# Interface variants of a minibinder against tubulin-specific chaperone A

The target was tubulin-specific chaperone A from Mucorineae fungi, and the sequence used may represent one domain of the protein. Its binding site was an acidic, tyrosine-bearing surface formed by two helical segments and the loop between them.

Target sequence: MNRFVNLSLFTSKALTRRVCVPYQVCFYSSADSRAQMEANMNKIEELFSAAKDELEYADESQGTTYYEEDRSTAKKAVDDVLIAYDNFLQDLPSEEMKQEVSTKVGMKIKELKATFEALPEVGH

Starting 92-residue minibinder: SEELERLLAAVERHRDAVEALRDDPSAMELLPPLDGFPSPEMAKEFRDIIGRVLRAAHPGAPEEERRAVVEESLPELDAFIERLREVVAAAQ

On the target, the helices contributed D53, E54, E56, Y57, E60, S61, Y66, E69 and D70, and the loop contributed G63, T64 and T65. All structures and binding outcomes described here were computed, and none was measured. Each design was made by swapping binder residues in the running best, initially the starting sequence, and was then compared with it.

## 1. H14→R

H14, in the binder's first helix, formed a hydrogen bond with target Y66. Swapping it for arginine was expected to reduce affinity, so the starting sequence was kept. The design could not be placed on the target reliably. Arginine can also donate hydrogen bonds, but it may have been too long for a position where the compact histidine ring reached the tyrosine.

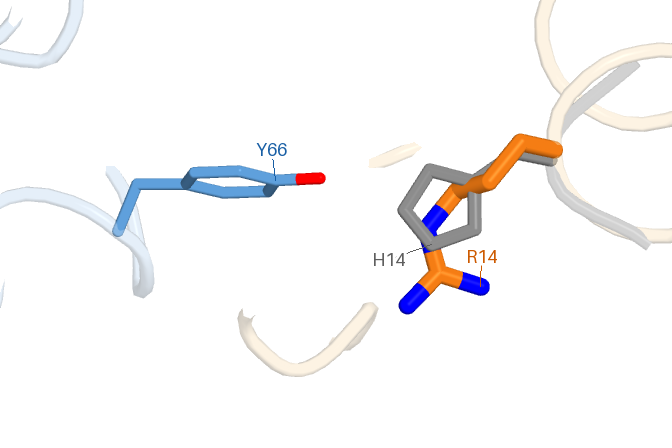
H14→R near target Y66, overlaid on the earlier pose, with the old side chain gray, the new one orange and target residues blue. Dashes in these pictures mark polar contacts in a single prediction; some don't hold up in repeat predictions, and the text doesn't count them.

## 2. A43→K

A43, in binder helix 3, had no consistent contact with the target. Lysine here was computed to be favorable, and this design became the running best. K43 formed a salt bridge with target E54 and lay against Y57, probably benefiting from a hydrocarbon stem that suits an aromatic ring and a charged tip that suits an acid. This apparently outweighed changes at binder D48, which lost its hydrogen bond to target Y57 and came near the like-charged E56.

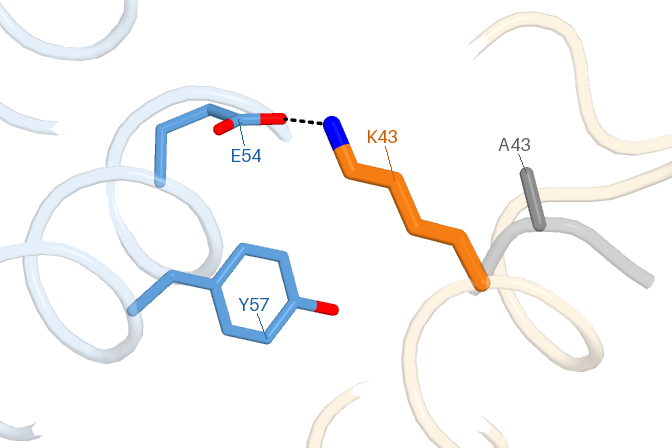
A43→K with target E54 and Y57.

## 3. M28→I/E29→N/R55→Y

In binder helix 2, M28 grazed target T65 and Y66 and E29 grazed T65, while R55 in helix 3 lightly contacted target E60. The swaps were predicted to be tolerated, with no clear change in rank, and were not carried forward. I28 rested against target T64, N29 stayed peripheral, and Y55 met target E60 through packing and a hydrogen bond between backbones. Binder K43 lost its contact with target Y57, while D48 no longer sat near target E56. These changes may have offset one another.

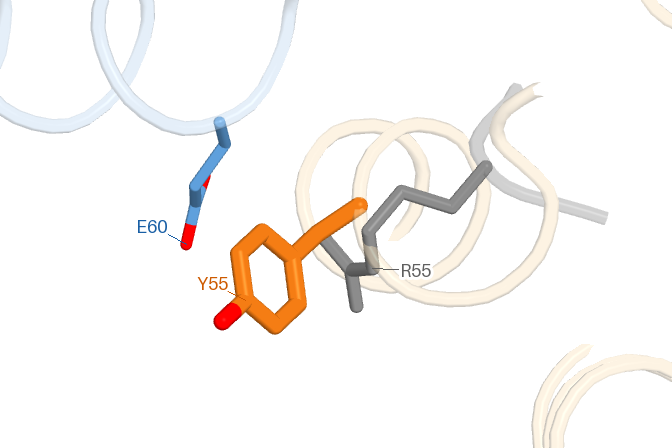
R55→Y beside target E60.

## 4. K44→W

In the running best, K44 of helix 3 formed a salt bridge with target E56. Tryptophan produced a large predicted loss, and no dependable binding geometry emerged. Removing a positive charge from this acidic surface was a likely cause, although the bulky indole may also have been difficult to accommodate.

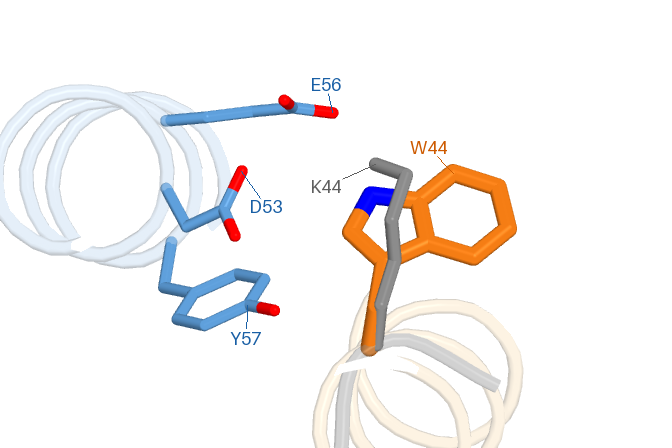
K44→W overlaid on the earlier pose, with target D53, E56 and Y57.

## 5. R47→Y

R47, also in binder helix 3, lay against target Y57 and Y66 and formed a salt bridge with D70. With tyrosine in its place, the design ranked far lower, and its position on the target was uncertain. Arginine's flat, charged guanidinium group can lie against aromatic rings while pairing with a carboxylate. Tyrosine offers a flat surface but no positive charge, and probably could not fill the same role.

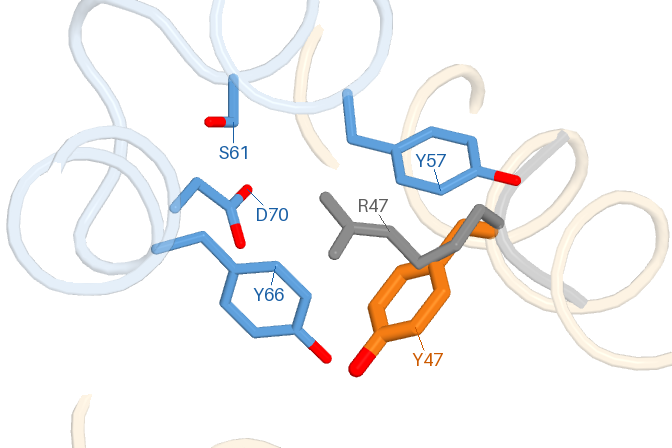
R47→Y superposed on the earlier pose, among target Y57, S61, Y66 and D70.

## 6. H58→R

Binder H58 occupied the loop after helix 3 and made no persistent target contact. Arginine left predicted affinity essentially unchanged and was not retained. R58 hydrogen-bonded to the backbone of target D59 and rested on E60. Binder D48 regained its hydrogen bond to target Y57 and was no longer close to E56, and binder R55 paired with target D59, but K43 lost its packing against target Y57. The added polar contacts may have been worth little more than the interactions with water they replaced.

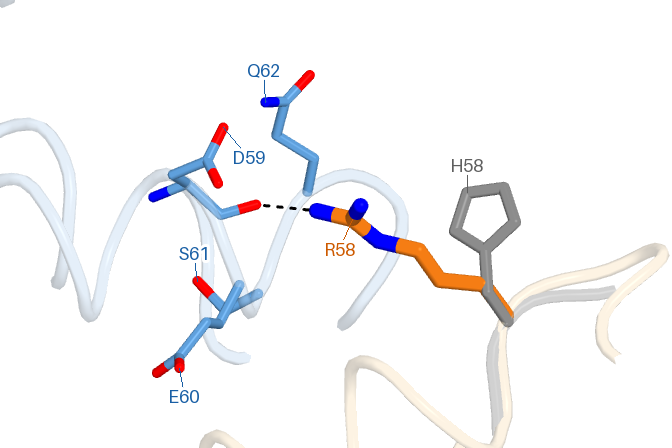
H58→R with target D59, E60, S61 and Q62, the old binder overlaid on the new pose.

## 7. K44→F/R47→K

Binder K44 paired with target E56, while R47 contacted target Y57, Y66 and D70. Swapping both was computed to be strongly unfavorable, and the model gave no trustworthy complex. Phenylalanine removed the charge at position 44, and lysine kept the charge at 47 without arginine's planar head. Either change could have accounted for the result.

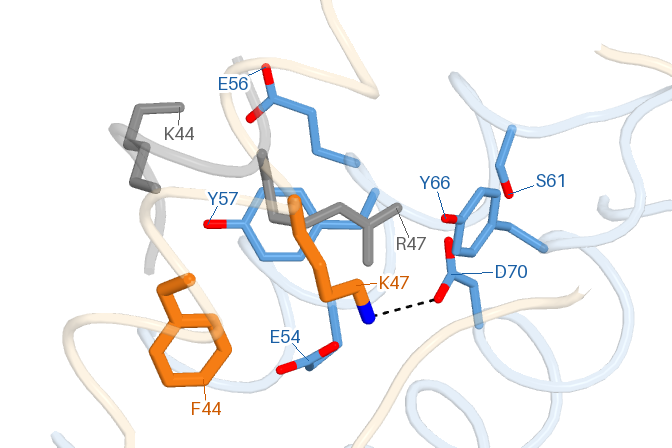
K44→F/R47→K with target E54, E56, Y57, S61, Y66 and D70.

## 8. R47→Y/E65→A

Binder R47 engaged the target's tyrosines and D70, whereas E65, in binder helix 4, had no regular partner on the target. The pair of swaps was predicted to be severely damaging, and the new contacts could not be assigned. R47→Y alone had behaved similarly in design 5, so it was probably sufficient to explain the loss. Removing an acid from helix 4 brought no evident rescue.

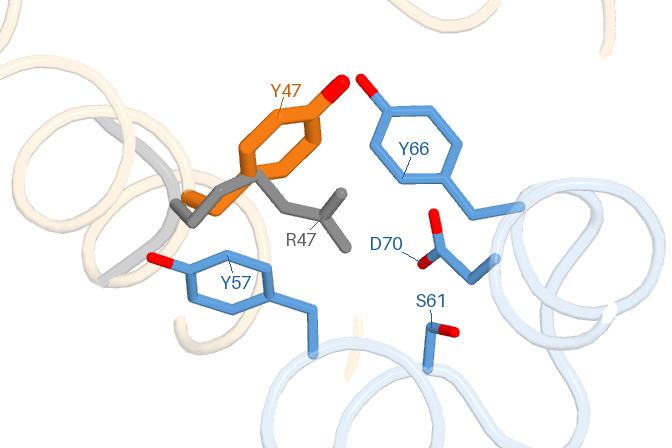
R47→Y laid over the earlier pose, with target Y57, S61, Y66 and D70.

## 9. P32→R/V53→A/L54→I

Binder loop residue P32 brushed target Y66. In helix 3, V53 had no stable target contact, and L54 sat against target T64 and Y66. Together the swaps were expected to enhance affinity, and all three entered the running best. R32 made only glancing contact with target T65, Y66 and E69, A53 remained unengaged, and I54 kept the leucine's partners. These contacts did not explain the gain. An added positive charge near target E69 may have helped, but no swap was isolated.

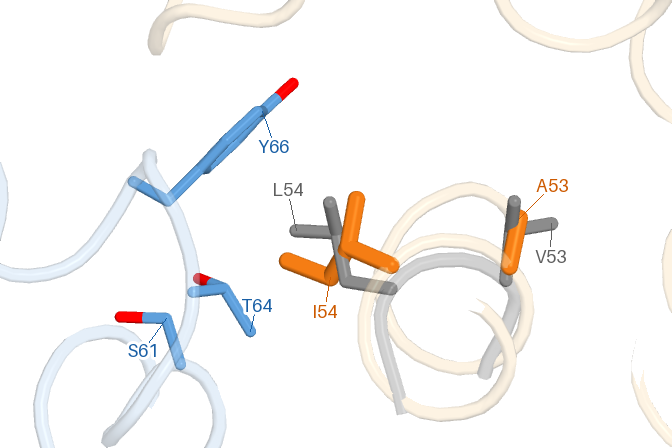
V53→A/L54→I with target S61, T64 and Y66.

## 10. R52→P/I54→L

R52 of binder helix 3 had no lasting contact with the target, and I54 lay against target T64 and Y66. Introducing proline and restoring leucine gave a predicted gain, making this design the running best. P52 did not engage the target, L54 kept the same partners, and binder R47 acquired a hydrogen bond to the backbone of target Y57. Proline usually disturbs helices, and here it might have adjusted helix 3 favorably. A better fit of leucine was also possible, and the two effects could not be separated.

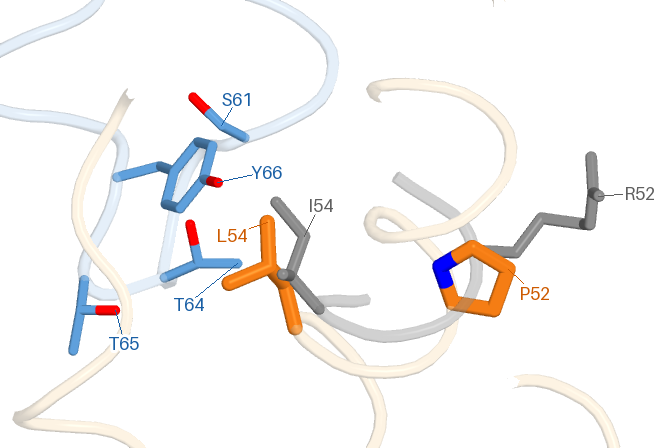
R52→P/I54→L with target S61, T64, T65 and Y66.

## 11. R47→I/L54→W

Binder R47 now bonded to the backbone of target Y57 in addition to contacting Y57, Y66 and D70, and L54 rested on target T64 and Y66. The design ranked far below the running best and had no well-defined placement. Isoleucine could supply none of arginine's polar side-chain interactions, and tryptophan may have crowded the space beside the target loop.

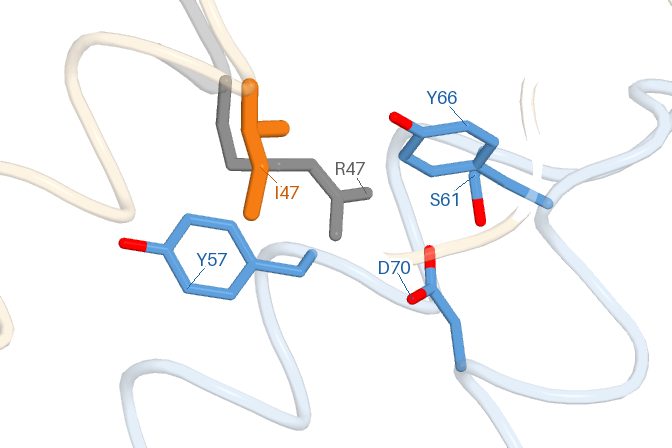
R47→I overlaid on the earlier pose, with target Y57, S61, Y66 and D70.

## 12. K43→M/L54→Y

Binder K43 paired with target E54 and lay along Y57, while binder L54 contacted target T64 and Y66. These swaps were expected to reduce affinity sharply. No reliable complex was obtained. Methionine resembles lysine's stem but cannot form its salt bridge, and tyrosine is larger and more polar than leucine, so both may have contributed.

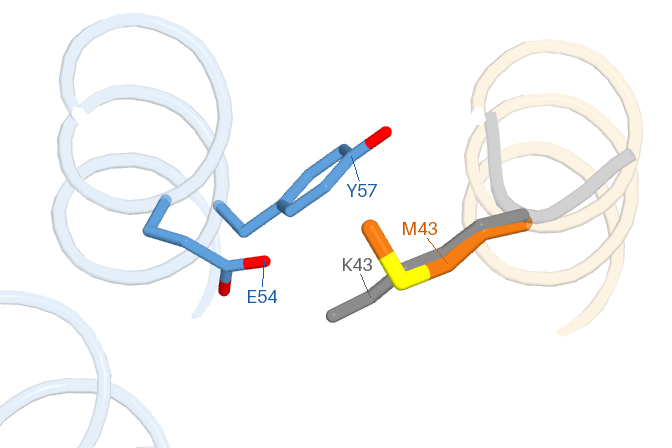
K43→M superposed on the earlier pose, beside target E54 and Y57.

## 13. R32→W/R47→M

Binder R32 skimmed target Y66 and E69, and R47 made packing and polar contacts across target Y57, Y66 and D70. The outcome was a large predicted loss. M47 still lay against the tyrosines but lacked the salt bridge and the hydrogen bond. W32 settled on target T65 and binder H58 on target G63, while backbone hydrogen bonds between binder M28 and target T65, and between binder K44 and target Y57, disappeared. This suggested that packing alone was insufficient at position 47, although W32 may have shared responsibility.

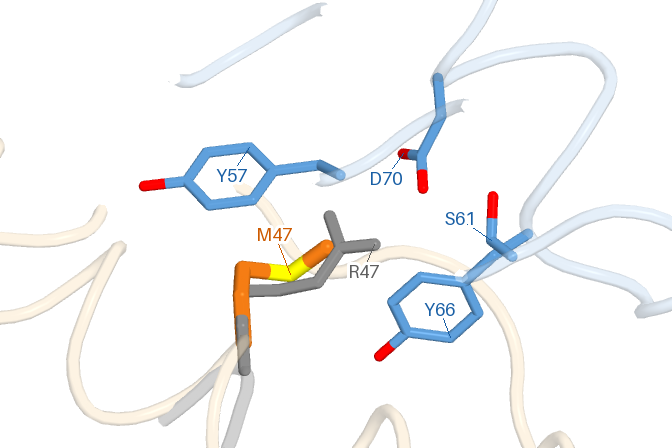
R47→M among target Y57, S61, Y66 and D70.

## 14. E29→P/R32→M/R47→K

Binder E29 and R32 had marginal contacts, the former with target T65 and the latter with Y66 and E69, while R47 engaged target Y57, Y66 and D70. The combination was computed to be highly unfavorable, and its binding mode was unresolved. As in design 7, lysine may have been a poor substitute for arginine's shape. Proline in helix 2 and the lost charge at position 32 were other possible causes.

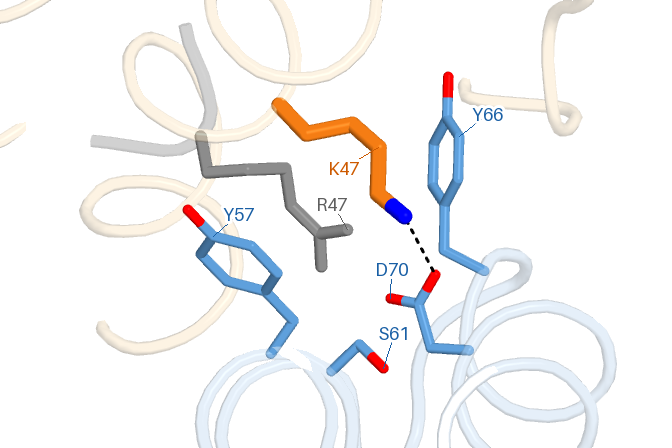
R47→K with target Y57, S61, Y66 and D70.

## 15. E29→V/R32→A

Binder E29 only grazed target T65, as R32 did target Y66 and E69. This design ranked lower than the running best. V29 and A32 also made only light contact, but the binder shifted. Its P33 moved from target E69 to T65, M28 lost its backbone hydrogen bond to target T65, and K43 lost its salt bridge to target E54. New links from binder K44 to target D53 and from binder D48 to target Y57 apparently did not compensate. One or both of the swapped residues may have helped to orient the binder.

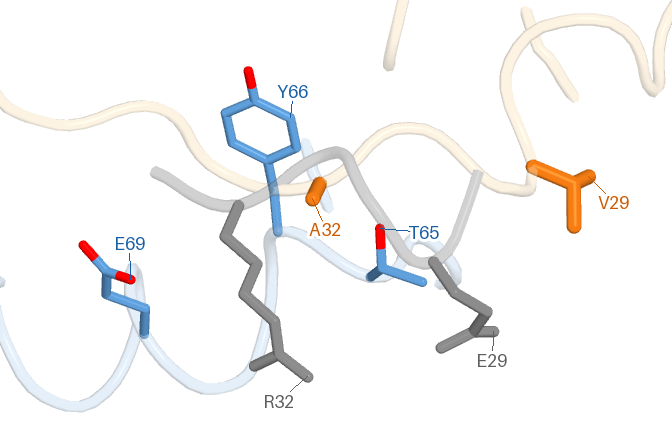
E29→V/R32→A with target T65, Y66 and E69.

## 16. I50→Y/L54→E

I50 and L54, a turn apart on binder helix 3, both lay against target Y66, and L54 also reached target T64. Replacing them was predicted to be very damaging, and the binder could not be positioned with confidence. Tyrosine may have been too large for position 50, while glutamate put a negative charge at a nonpolar contact on an already acidic target.

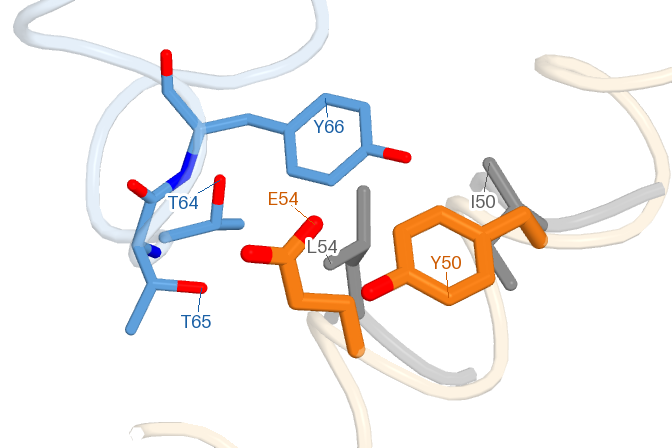
I50→Y/L54→E overlaid on the earlier pose, with target T64, T65 and Y66.

## 17. R32→Q/R47→Y/L54→I

Binder R32 brushed target Y66 and E69, R47 engaged target Y57, Y66 and D70, and L54 met target T64 and Y66. Expected affinity fell steeply with these swaps, and the interface could not be modelled reliably. R47→Y was the likeliest cause, because it had ranked far lower on its own, whereas I54 had been accommodated in design 9.

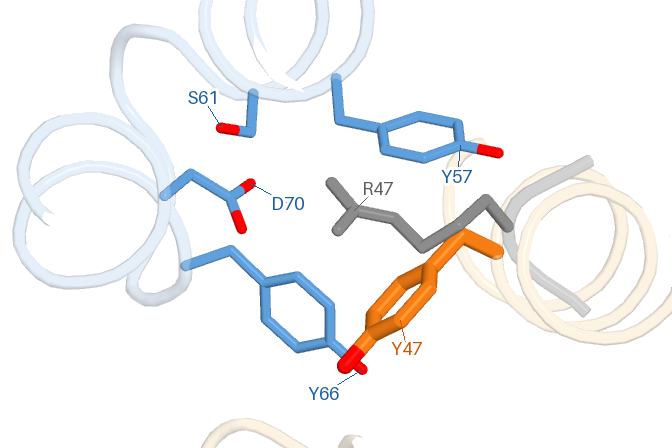
R47→Y on the earlier pose, beside target Y57, S61, Y66 and D70.

## 18. R32→K/I50→M

Binder R32 lightly touched target Y66 and E69, and I50 packed against target Y66. The two conservative swaps were computed to be unfavorable. K32 kept the same faint contacts, but M50 only grazed Y66, and binder K44 lost its salt bridge to target E56. Flexible methionine may have supported the tyrosine less well than branched isoleucine, though an effect of K32 could not be excluded.

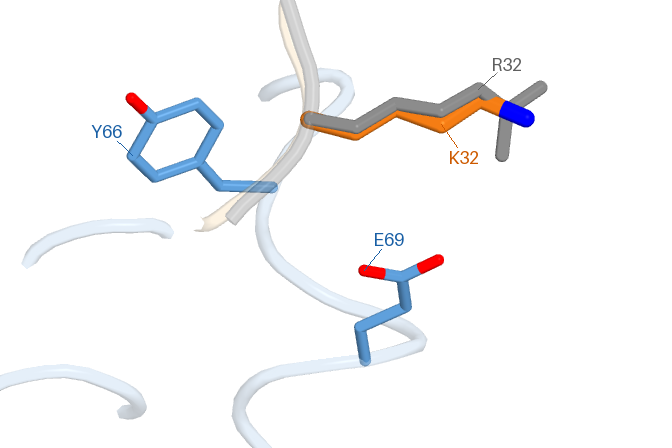
R32→K near target Y66 and E69.

## 19. H14→L/R32→Y/I50→F

These binder positions all bordered target Y66: H14 hydrogen-bonded to it, I50 rested on it, and R32 skimmed it and E69. The design ranked far lower. In a shifted pose, Y32 lay against Y66, but neither L14 nor F50 maintained target contact. Binder M28 exchanged its backbone hydrogen bond to target T65 for packing on T64, and K44 switched from target E56 to D53. Binder P33 left target E69, and L54 reached target S61. Disruption of the fit around Y66 was a plausible cause, with no single swap isolated.

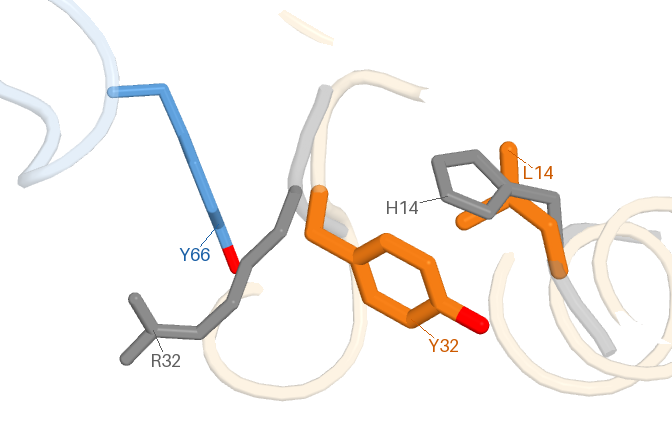
H14→L/R32→Y around target Y66, the old binder overlaid on the new pose.

## Overall best design

Design 10 was the overall best and ranked far higher than the start, with a confidently predicted interface. It carried P32→R/A43→K/R52→P/V53→A, position 54 having returned to leucine.

Final sequence: SEELERLLAAVERHRDAVEALRDDPSAMELLRPLDGFPSPEMKKEFRDIIGPALRAAHPGAPEEERRAVVEESLPELDAFIERLREVVAAAQ

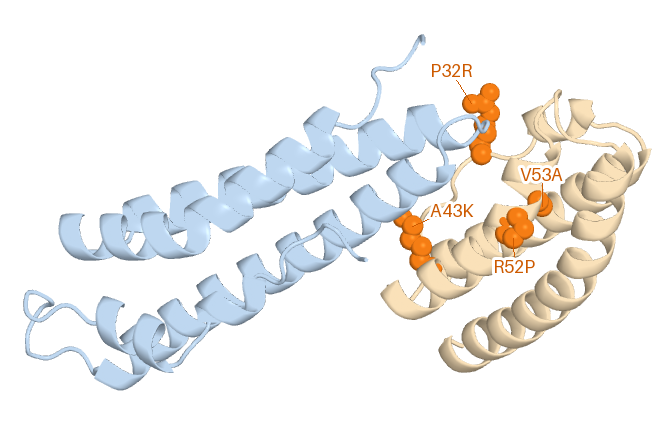
The whole final complex, with the target pale blue, the binder pale orange and side chains that differ from the start as orange spheres.

## What the target wants from a binder

The predictions favored positive side chains along binder helix 3, facing the target's acids: K43 at E54, K44 at E56 and R47 at D70, each also contacting target Y57. Single swaps supported the importance of all three positions. Arginine appeared especially suited to position 47, where it combined charge pairing, hydrogen bonding and packing against tyrosines. Every design that replaced it ranked far lower, including those with lysine, although only tyrosine was tested alone.

Around target Y66, the models favored a compact hydrogen-bonding residue at binder position 14 and medium-sized aliphatic residues at 50 and 54, namely H14, I50 and either L54 or I54. Binder M28 and L31 held target T65 through backbone hydrogen bonds, and binder P33 lay against target Y66 and E69. Binder R32, P52 and A53 belonged to favorable combinations, but their individual contributions remained unknown.

The predictions argued against removing the positive charges at binder positions 43, 44 and 47, or replacing H14 with arginine. On the evidence of combined swaps only, they also disfavored aromatic residues at 50 or 54 and an acid at 54. Extra contacts from positions 55 and 58, at the edge of the site, brought no clear predicted advantage.